A protein surface that mixes nonpolar side chains with charged ones poses a double problem: a binder must cover the former without stripping the latter of water and leaving them unpaired. Here a 125-residue nanobody was varied against such a surface on a Ner winged helix-turn-helix DNA-binding domain-containing protein from Alphaproteobacteria. All structures and binding outcomes below were predicted by computation, and none was measured.

Target sequence: MARTADMVPAEIRFRLNSKGLTFADVDRAYGLKDGTARKAARQPHIDGELAIAEMLSCSPRELWPSRFGVGGKRLKPQPVKNYTDPPRLSHRQKQRAA

Starting nanobody: QVQLVESGGGSVQAGGSLRLSCAASGTLSGIWIFGWFRQAPGKEREGVAALITKSGNTYYADSVKGRFTVSLDNAKNTVYLQMNSLKPEDTALYYCAAAETIARNRLPVGGYKYWGQGTQVTVSA

Computed backbone of the complex, before any changes:
């Protein structure tokens, strides 16, 4: 309830790093597909959200209030705006799918 | 590779307390979760408690919630199970377990890779 905006991915990464963890460590710990935790920091992904929140000893609602409604239930479906990364200052079309 | 050694088992009357210890050694940097399991005669091994190493989050089977507490001493690499208000139905061989991956639900046996030899707990009426 105190947080009115989602924690930005850089802050989430910083908090994980202060515990000696990377997004890749979260993926490994929970058996998630590579890149899942980093994706979850930017847009809705239930498994990645649960994993990050558990490693940070908090609830997903505390990290991403926009993904939850009144009463604390995770929104289903998620608002379309939650699937759009905030800034698109640079778009690297050359990135390989690997 | 990880080695787990349980201790602290014994006999106690109903209502009593015991503390089990699990000394962990070996390559522990990849261990994300510890669990306590038990197996009574003629029954399947069941999860009792689990603890996530980095966050400290704990999980308990309904049958022991409020009576058992799992904890970790990082300096000693030792996991404890404090068992209070013991009942005869708690009688079992208790195992410490560990895994390099945190499985869904945390308590199923199949989520754990490393196992100790077990320590017997006997609770008499």
């Amino acid at each position: 309830m105190a947080r009115t905006a989602d924690m930005v991915p850089a802050e989430i990464r910083f908090r994980l790093n202060s515990k000696g963890l990377t997004f890749a460590d979260v993926d490994r710990a929970y058996g998630l597909k590579d890149g899942t935790a980093r994706k979850a920091a930017r847009q809705p992904h239930i498994d990645g959200e649960l994993a990050i929140a558990e490693m940070l000893s908090c609830s997903p609602r505390e990290l991403w209030p926009s993904r939850f409604g009144v009463g604390g239930k995770r929104l289903k479906p998620q608002p379309v705006k939650n699937y759009t990364d905030p800034p698109r200052l640079s778009h690297r079309q050359k990135q390989r799918a690997a | 590779q990880v080695q787990l050694v349980e201790s602290g088992g014994g006999s106690v009357q109903a209502g009593g307390s015991l503390r089990l210890s699990c000394a962990a050694s070996g390559t522990l940097s990849g261990i994300w979760i510890f669990g306590w399991f038990r197996q009574a005669p003629g029954k399947e091994r069941e999860g009792v408690a689990a603890l996530i190493t980095k966050s400290g989050n704990t999980y308990y089977a309904d049958s022991v919630k409020g009576r058992f507490t799992v904890s970790l001493d990082n300096a000693k690499n030792t996991v404890y199970l404090q068992m209070n208000s013991l009942k005869p139905e708690d009688t079992a061989l208790y195992y410490c377990a560990a895994a390099e991956t945190i499985a869904r639900n945390r308590l199923p046996v199949g989520g754990y890779k490393y196992w100790g030899q077990g320590t017997q707990v006997t609770v008499s009426a």

Residues are numbered sequentially along each chain, without antibody conventions. Each candidate was made from, and compared with, the best design at that point, called the parent.

## Candidate 1: position 102

The variant with tyrosine in place of Ile102 was annotated in the prediction as strongly affinity-lowering. In the nanobody's CDR3 loop, isoleucine had rested against target Ala29 and Tyr30, with a hydrogen bond joining its backbone to that of Ala29. With tyrosine, no reliable complex emerged, perhaps because the ring was too large for this spot.

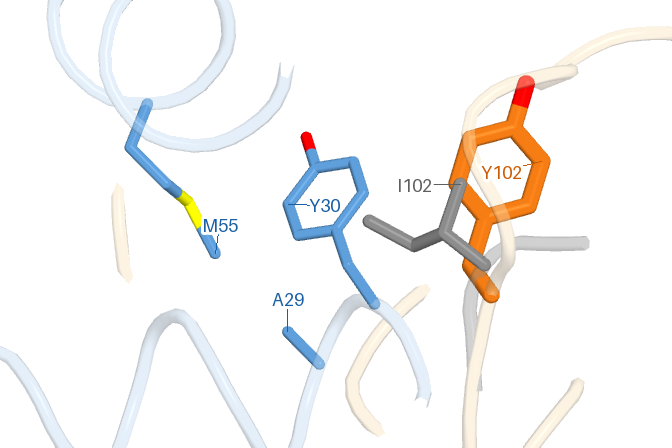
Tyrosine in place of Ile102, with the old side chain in gray, the new one in orange, and target Ala29, Tyr30 and Met55 in blue. Each close-up shows one of several predicted models, with close polar atoms joined by dashes; the text goes by what most predictions agree on, which may be fewer bonds.

## Candidate 2: position 102

As far as predicted binding went, leucine in place of Ile102 was highly detrimental. The arrangement against target Ala29 and Tyr30 again gave way to an uncertain placement of the nanobody. Leucine matches isoleucine in size but branches one carbon farther from the backbone, which suggested that shape mattered here as well as bulk.

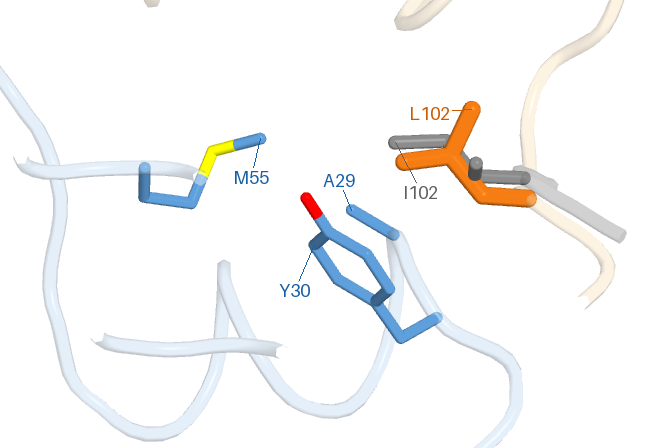
Leucine in place of Ile102, beside target Ala29, Tyr30 and Met55.

## Candidate 3: position 101

All told, the variant with isoleucine in place of Thr101 was predicted to bind more strongly, and it became the parent. This CDR3 threonine had only grazed the target from Arg28 to Gly31. Isoleucine settled against Gly31, and elsewhere nanobody Asn57 gained a hydrogen bond to target Ser57. Exchanging a hydroxyl for an ethyl group probably extended the nonpolar contact while keeping the branched shape.

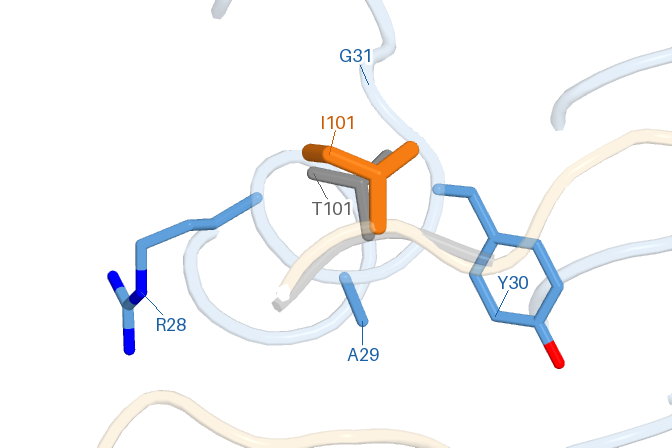
Isoleucine in place of Thr101, with target Arg28, Ala29, Tyr30 and Gly31.

## Candidate 4: position 106

With phenylalanine in place of Arg106, modelled recognition of the target was poorer. The CDR3 arginine had formed a salt bridge with target Glu54. The ring still lay against that glutamate but offered it no countercharge, a likely reason for the decline. The backbone of nanobody Ser55 also lost its hydrogen bond to target Ser57.

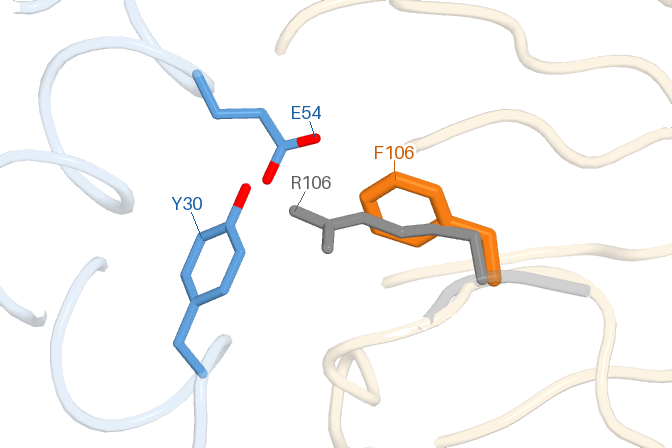
Phenylalanine in place of Arg106, near target Tyr30 and Glu54.

## Candidate 5: position 55

As a variant of the parent, the design with isoleucine in place of Ser55 was predicted to be about equally effective, and it was not carried forward. In CDR2, serine had contacted target Met55 and hydrogen-bonded through its backbone to target Ser57. Isoleucine lacked that bond but touched target Glu54 as well as Met55, while nanobody Ile101 reached target Tyr30. The added packing may have offset the lost bond.

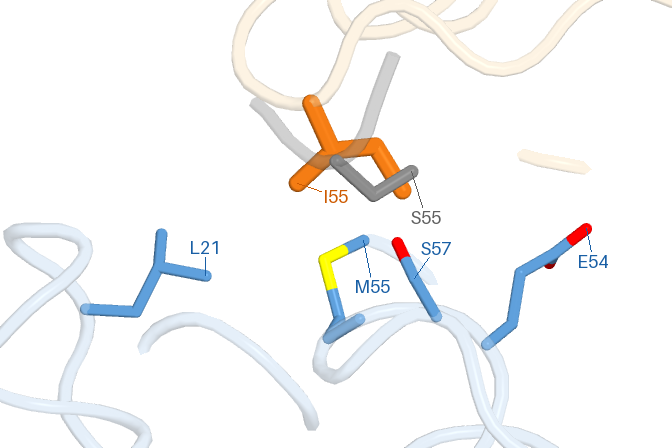
Isoleucine in place of Ser55, with target Leu21, Glu54, Met55 and Ser57.

## Candidate 6: positions 52 and 54

The variant with phenylalanine in place of Ile52 and tyrosine in place of Lys54 was computed to be sharply affinity-lowering. In the parent's CDR2, Ile52 had lain against target Glu54 and Met55, and Lys54 against target Leu21. The new design could not be placed with confidence. Two rigid rings may have crowded the interface, although neither replacement could be blamed individually.

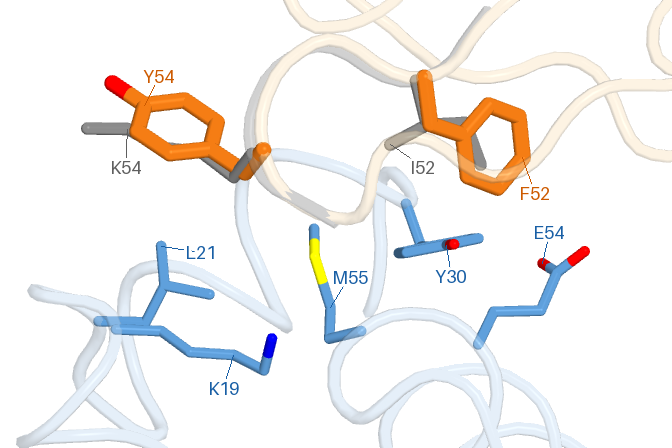
Phenylalanine in place of Ile52 and tyrosine in place of Lys54, with target Lys19, Leu21, Tyr30, Glu54 and Met55.

## Candidate 7: positions 54 and 102

For predicted binding, phenylalanine in place of Lys54 together with valine in place of Ile102 was severely detrimental. Phenylalanine kept the contact with target Leu21 and added target Lys19 and Met55. The shorter valine retained the backbone bond to target Ala29 and the contact with Tyr30, but no longer packed against Ala29.

Elsewhere, nanobody Ile101 met target Tyr30, and nanobody Arg104 gained a salt bridge with target Asp47. However, nanobody Trp32 lost target Asp25, and nanobody Ser55 lost both target Met55 and Ser57. The new contacts seemed to come at the expense of existing ones, though the share of each replacement was unresolved.

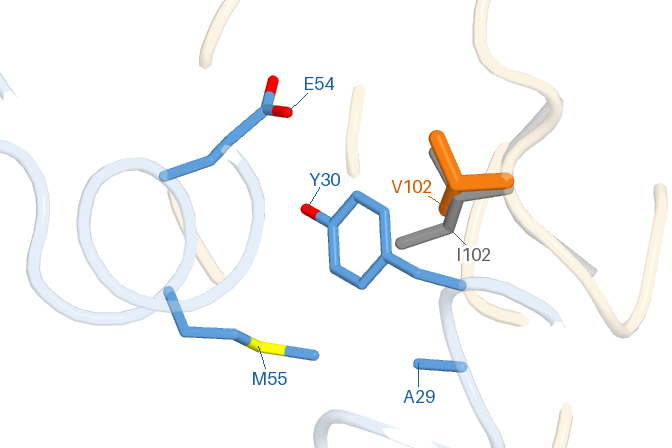
Valine in place of Ile102, with target Ala29, Tyr30, Glu54 and Met55.

## Candidate 8: position 57

Overall, the variant with tyrosine in place of Asn57 was expected to bind more weakly. The CDR2 asparagine had hydrogen-bonded to target Ser57 and to the backbone of target Glu54. Tyrosine merely leaned on those residues, which was apparently a poor substitute for a small amide's directed bonds. A salt bridge gained between nanobody Arg104 and target Asp47 did not make up the difference.

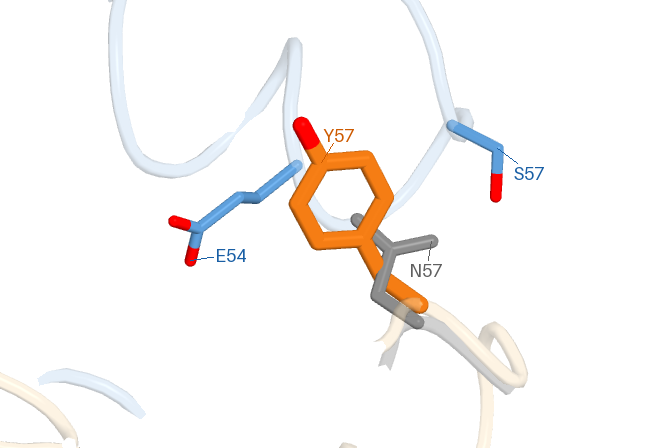
Tyrosine in place of Asn57, beside target Glu54 and Ser57.

## Candidate 9: position 55

In the variant with tyrosine in place of Ser55, predicted recognition was much poorer. Serine had engaged target Met55 and Ser57, whereas tyrosine yielded no trustworthy binding geometry. Since isoleucine had been tolerated, the position appeared to have room for a moderate side chain but not for a long aromatic one.

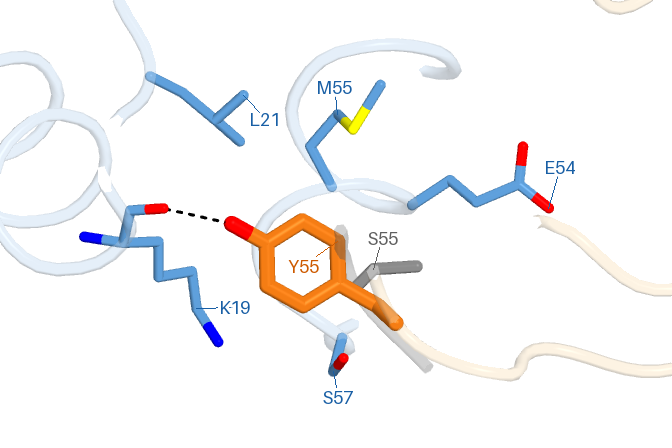
Tyrosine in place of Ser55, with target Lys19, Leu21, Glu54, Met55 and Ser57.

## Candidate 10: positions 32 and 100

Relative to the parent, the design with lysine in place of Trp32 and valine in place of Glu100 was a far weaker predicted binder. The CDR1 tryptophan had spanned target Leu21, Asp25, Ala29 and Met55, while the CDR3 glutamate had only brushed target Arg28 and Ala29. No dependable complex was obtained afterward. Trading a broad ring for a charged chain on a largely nonpolar patch was a plausible cause, but neither replacement was tried alone.

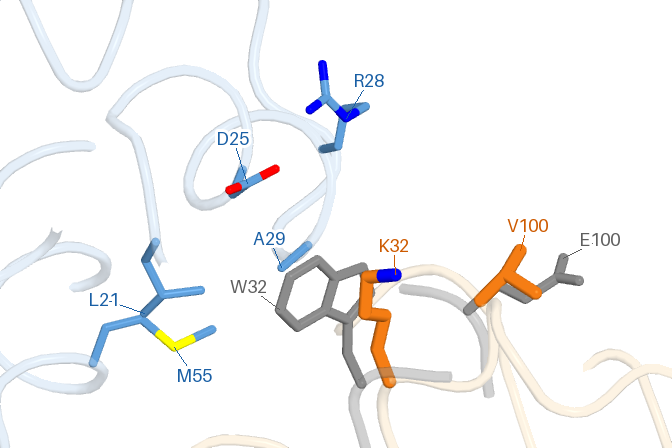
Lysine in place of Trp32 and valine in place of Glu100, with target Leu21, Asp25, Arg28, Ala29 and Met55.

## Candidate 11: position 52

The variant with proline in place of Ile52 was classed by the prediction as affinity-lowering. Isoleucine had covered target Glu54 and Met55, but proline made only glancing contact with Glu54. Its ring, folded back onto the backbone, probably lacked the necessary reach. Nanobody Ile101 picked up target Tyr30, without rescuing the design.

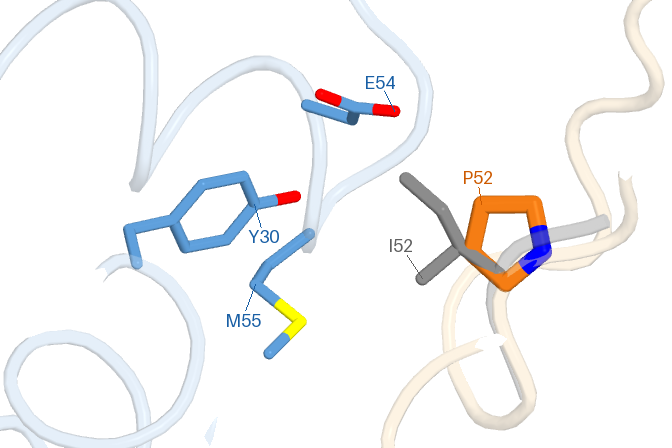
Proline in place of Ile52, near target Tyr30, Glu54 and Met55.

## Candidate 12: position 55

As far as modelled binding went, tryptophan in place of Ser55 was very detrimental. Where serine had fitted beside target Met55 and Ser57, tryptophan left the nanobody without a well-defined position. This echoed the tyrosine result and strengthened the inference that space was limited there.

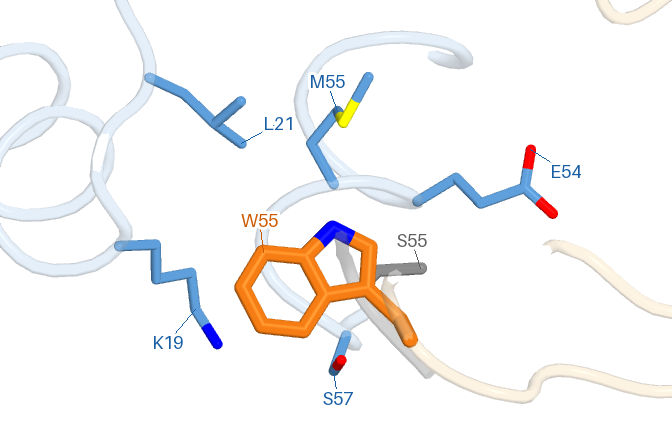
Tryptophan in place of Ser55, with target Lys19, Leu21, Glu54, Met55 and Ser57.

## Candidate 13: position 52

All told, the variant with serine in place of Ile52 was predicted to bind far more weakly. No credible complex remained to compare with isoleucine's packing against target Glu54 and Met55. Serine is small and polar, so this result and that of proline both suggested a need for a projecting nonpolar side chain.

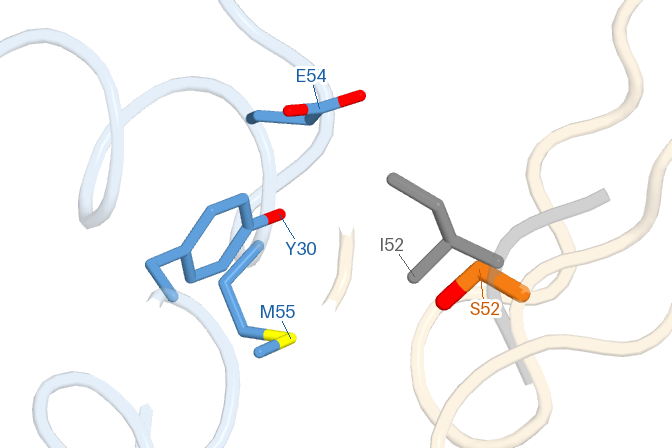
Serine in place of Ile52, near target Tyr30, Glu54 and Met55.

## Candidate 14: positions 34 and 109

With methionine in place of Phe34 and proline in place of Val109, computed recognition was better, and both replacements joined Ile101 in the parent. Neither position, in CDR1 and CDR3 respectively, touched the target consistently before or after, so contacts did not explain the gain. Altered internal packing or a stiffer CDR3 was conceivable, but the two contributions could not be separated.

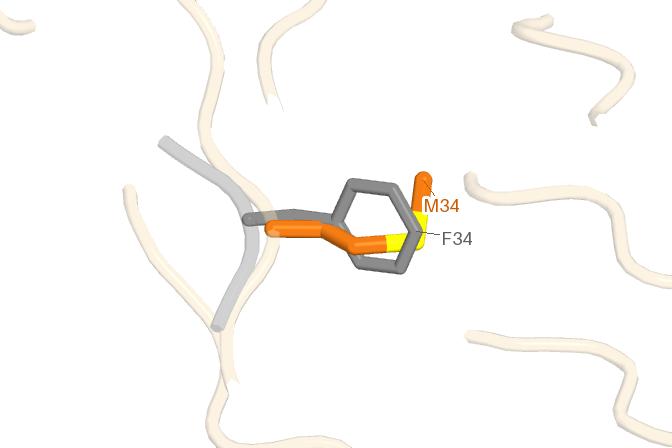
Methionine in place of Phe34, with no target residue close enough to be drawn.

## Candidate 15: position 57

As a variant of this parent, the design with aspartate in place of Asn57 was a weaker predicted binder. Aspartate kept the hydrogen bond to target Ser57 but lost the one to the backbone of target Glu54, and it brought a negative charge close to that glutamate. Because the two side chains are similar in shape, repulsion and the loss of the amide's hydrogen-bond donor were the likely costs.

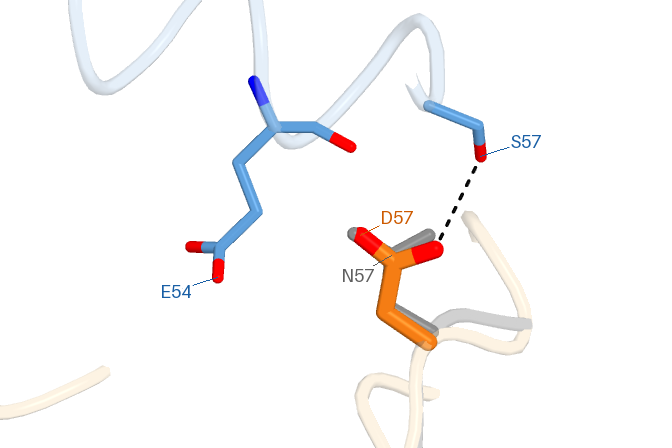
Aspartate in place of Asn57, beside target Glu54 and Ser57.

## Candidate 16: positions 102 and 104

The variant with leucine in place of Ile102 and lysine in place of Arg104 was annotated in the prediction as greatly affinity-lowering. Leucine preserved the backbone bond to target Ala29 and the contact with Tyr30, and added packing against Ala29. Lysine, also in CDR3, lost arginine's salt bridge with target Asp47 and found no lasting partner. That loss may have contributed, but leucine alone had already been very unfavorable in the starting design.

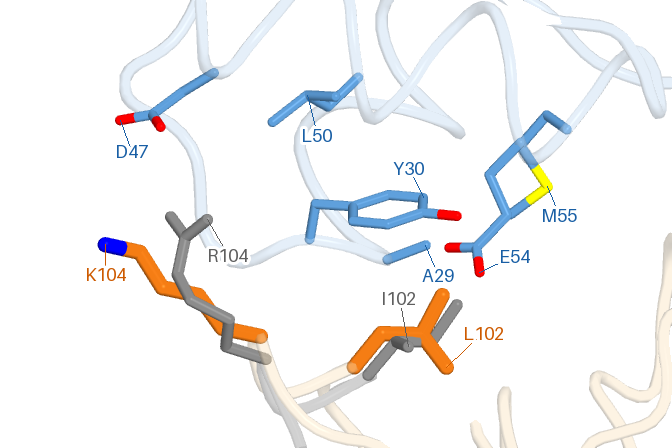
Leucine in place of Ile102 and lysine in place of Arg104, with target Ala29, Tyr30, Asp47, Leu50, Glu54 and Met55.

## Candidate 17: position 106

In terms of predicted binding, lysine in place of Arg106 was beneficial, and it was carried forward. The salt bridge with target Glu54 persisted, and nanobody Ile101 gained contact with target Tyr30. Unlike phenylalanine, lysine conserved the positive charge, and its smaller charged group may have let CDR3 settle more closely.

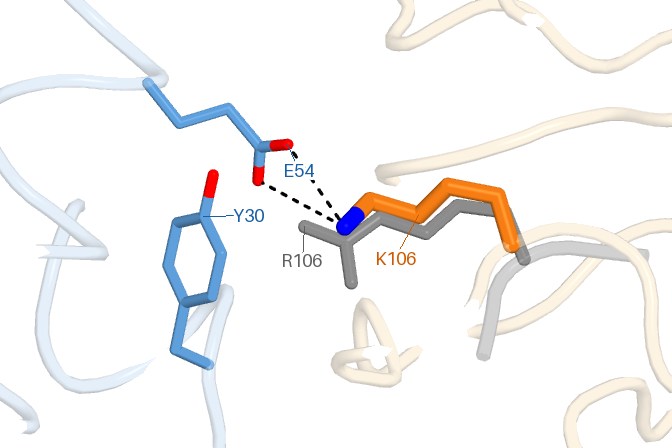
Lysine in place of Arg106, near target Tyr30 and Glu54.

## Candidate 18: position 104

In the variant with aspartate in place of Arg104, modelled recognition was poorer. In this parent, arginine had only skimmed target Asp47 and Leu50, and aspartate made no persistent contact. So little contact was lost that an electrostatic cause seemed more likely, with a negative charge now in the neighborhood of the target's acidic Asp47.

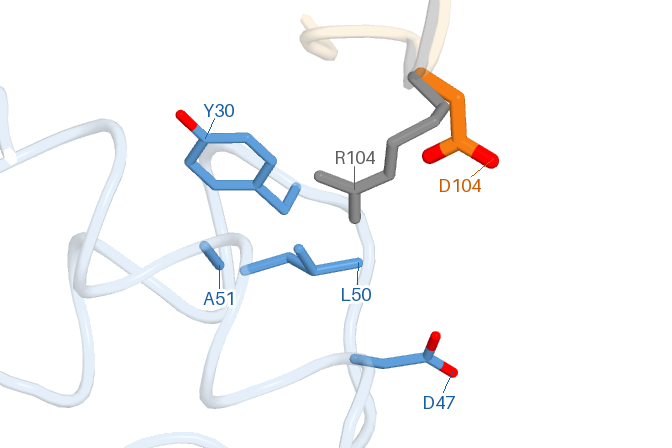
Aspartate in place of Arg104, with target Tyr30, Asp47, Leu50 and Ala51.

## The resulting design

The best design was candidate 17, which was predicted to bind far better than the starting nanobody. It carried methionine in place of Phe34, isoleucine in place of Thr101, lysine in place of Arg106 and proline in place of Val109, and its interface was modelled with confidence.

Final nanobody: QVQLVESGGGSVQAGGSLRLSCAASGTLSGIWIMGWFRQAPGKEREGVAALITKSGNTYYADSVKGRFTVSLDNAKNTVYLQMNSLKPEDTALYYCAAAEIIARNKLPPGGYKYWGQGTQVTVSA

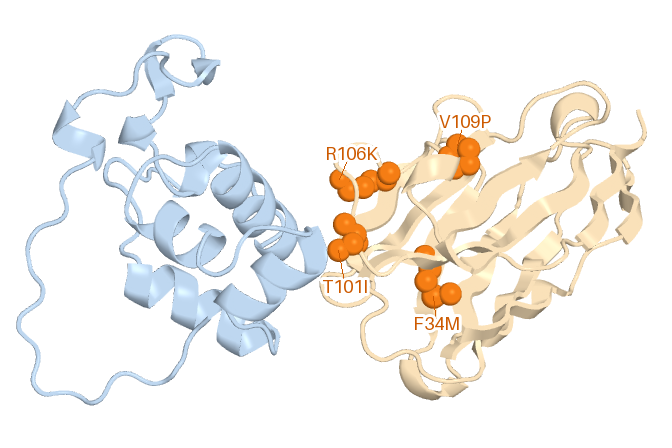
The whole final complex, with the target in pale blue, the nanobody in pale orange and the side chains that differ from the start as orange spheres.

The predictions favored closely fitted nonpolar side chains over target Leu21, Ala29, Tyr30 and Met55. The nanobody supplied these through the broad ring of Trp32 and isoleucines at 52, 101 and 102, with the backbone of 102 bonded to target Ala29. Nanobody Lys54 and Ser55 added packing against target Leu21 and Met55, respectively. Around target Glu54, the favored arrangement was polar: a positive charge at nanobody position 106, preferably lysine, and hydrogen bonds from nanobody Asn57 and Tyr59. The nanobody's Met34 and Pro109 were favored as a pair, despite making no steady contact.

On the nanobody, the predictions argued against large aromatics at 55, proline or serine at 52, leucine or tyrosine at 102, and giving up the amide at 57. Facing the target's acidic residues, they also disfavored phenylalanine at 106 and a negative charge at 57 or 104.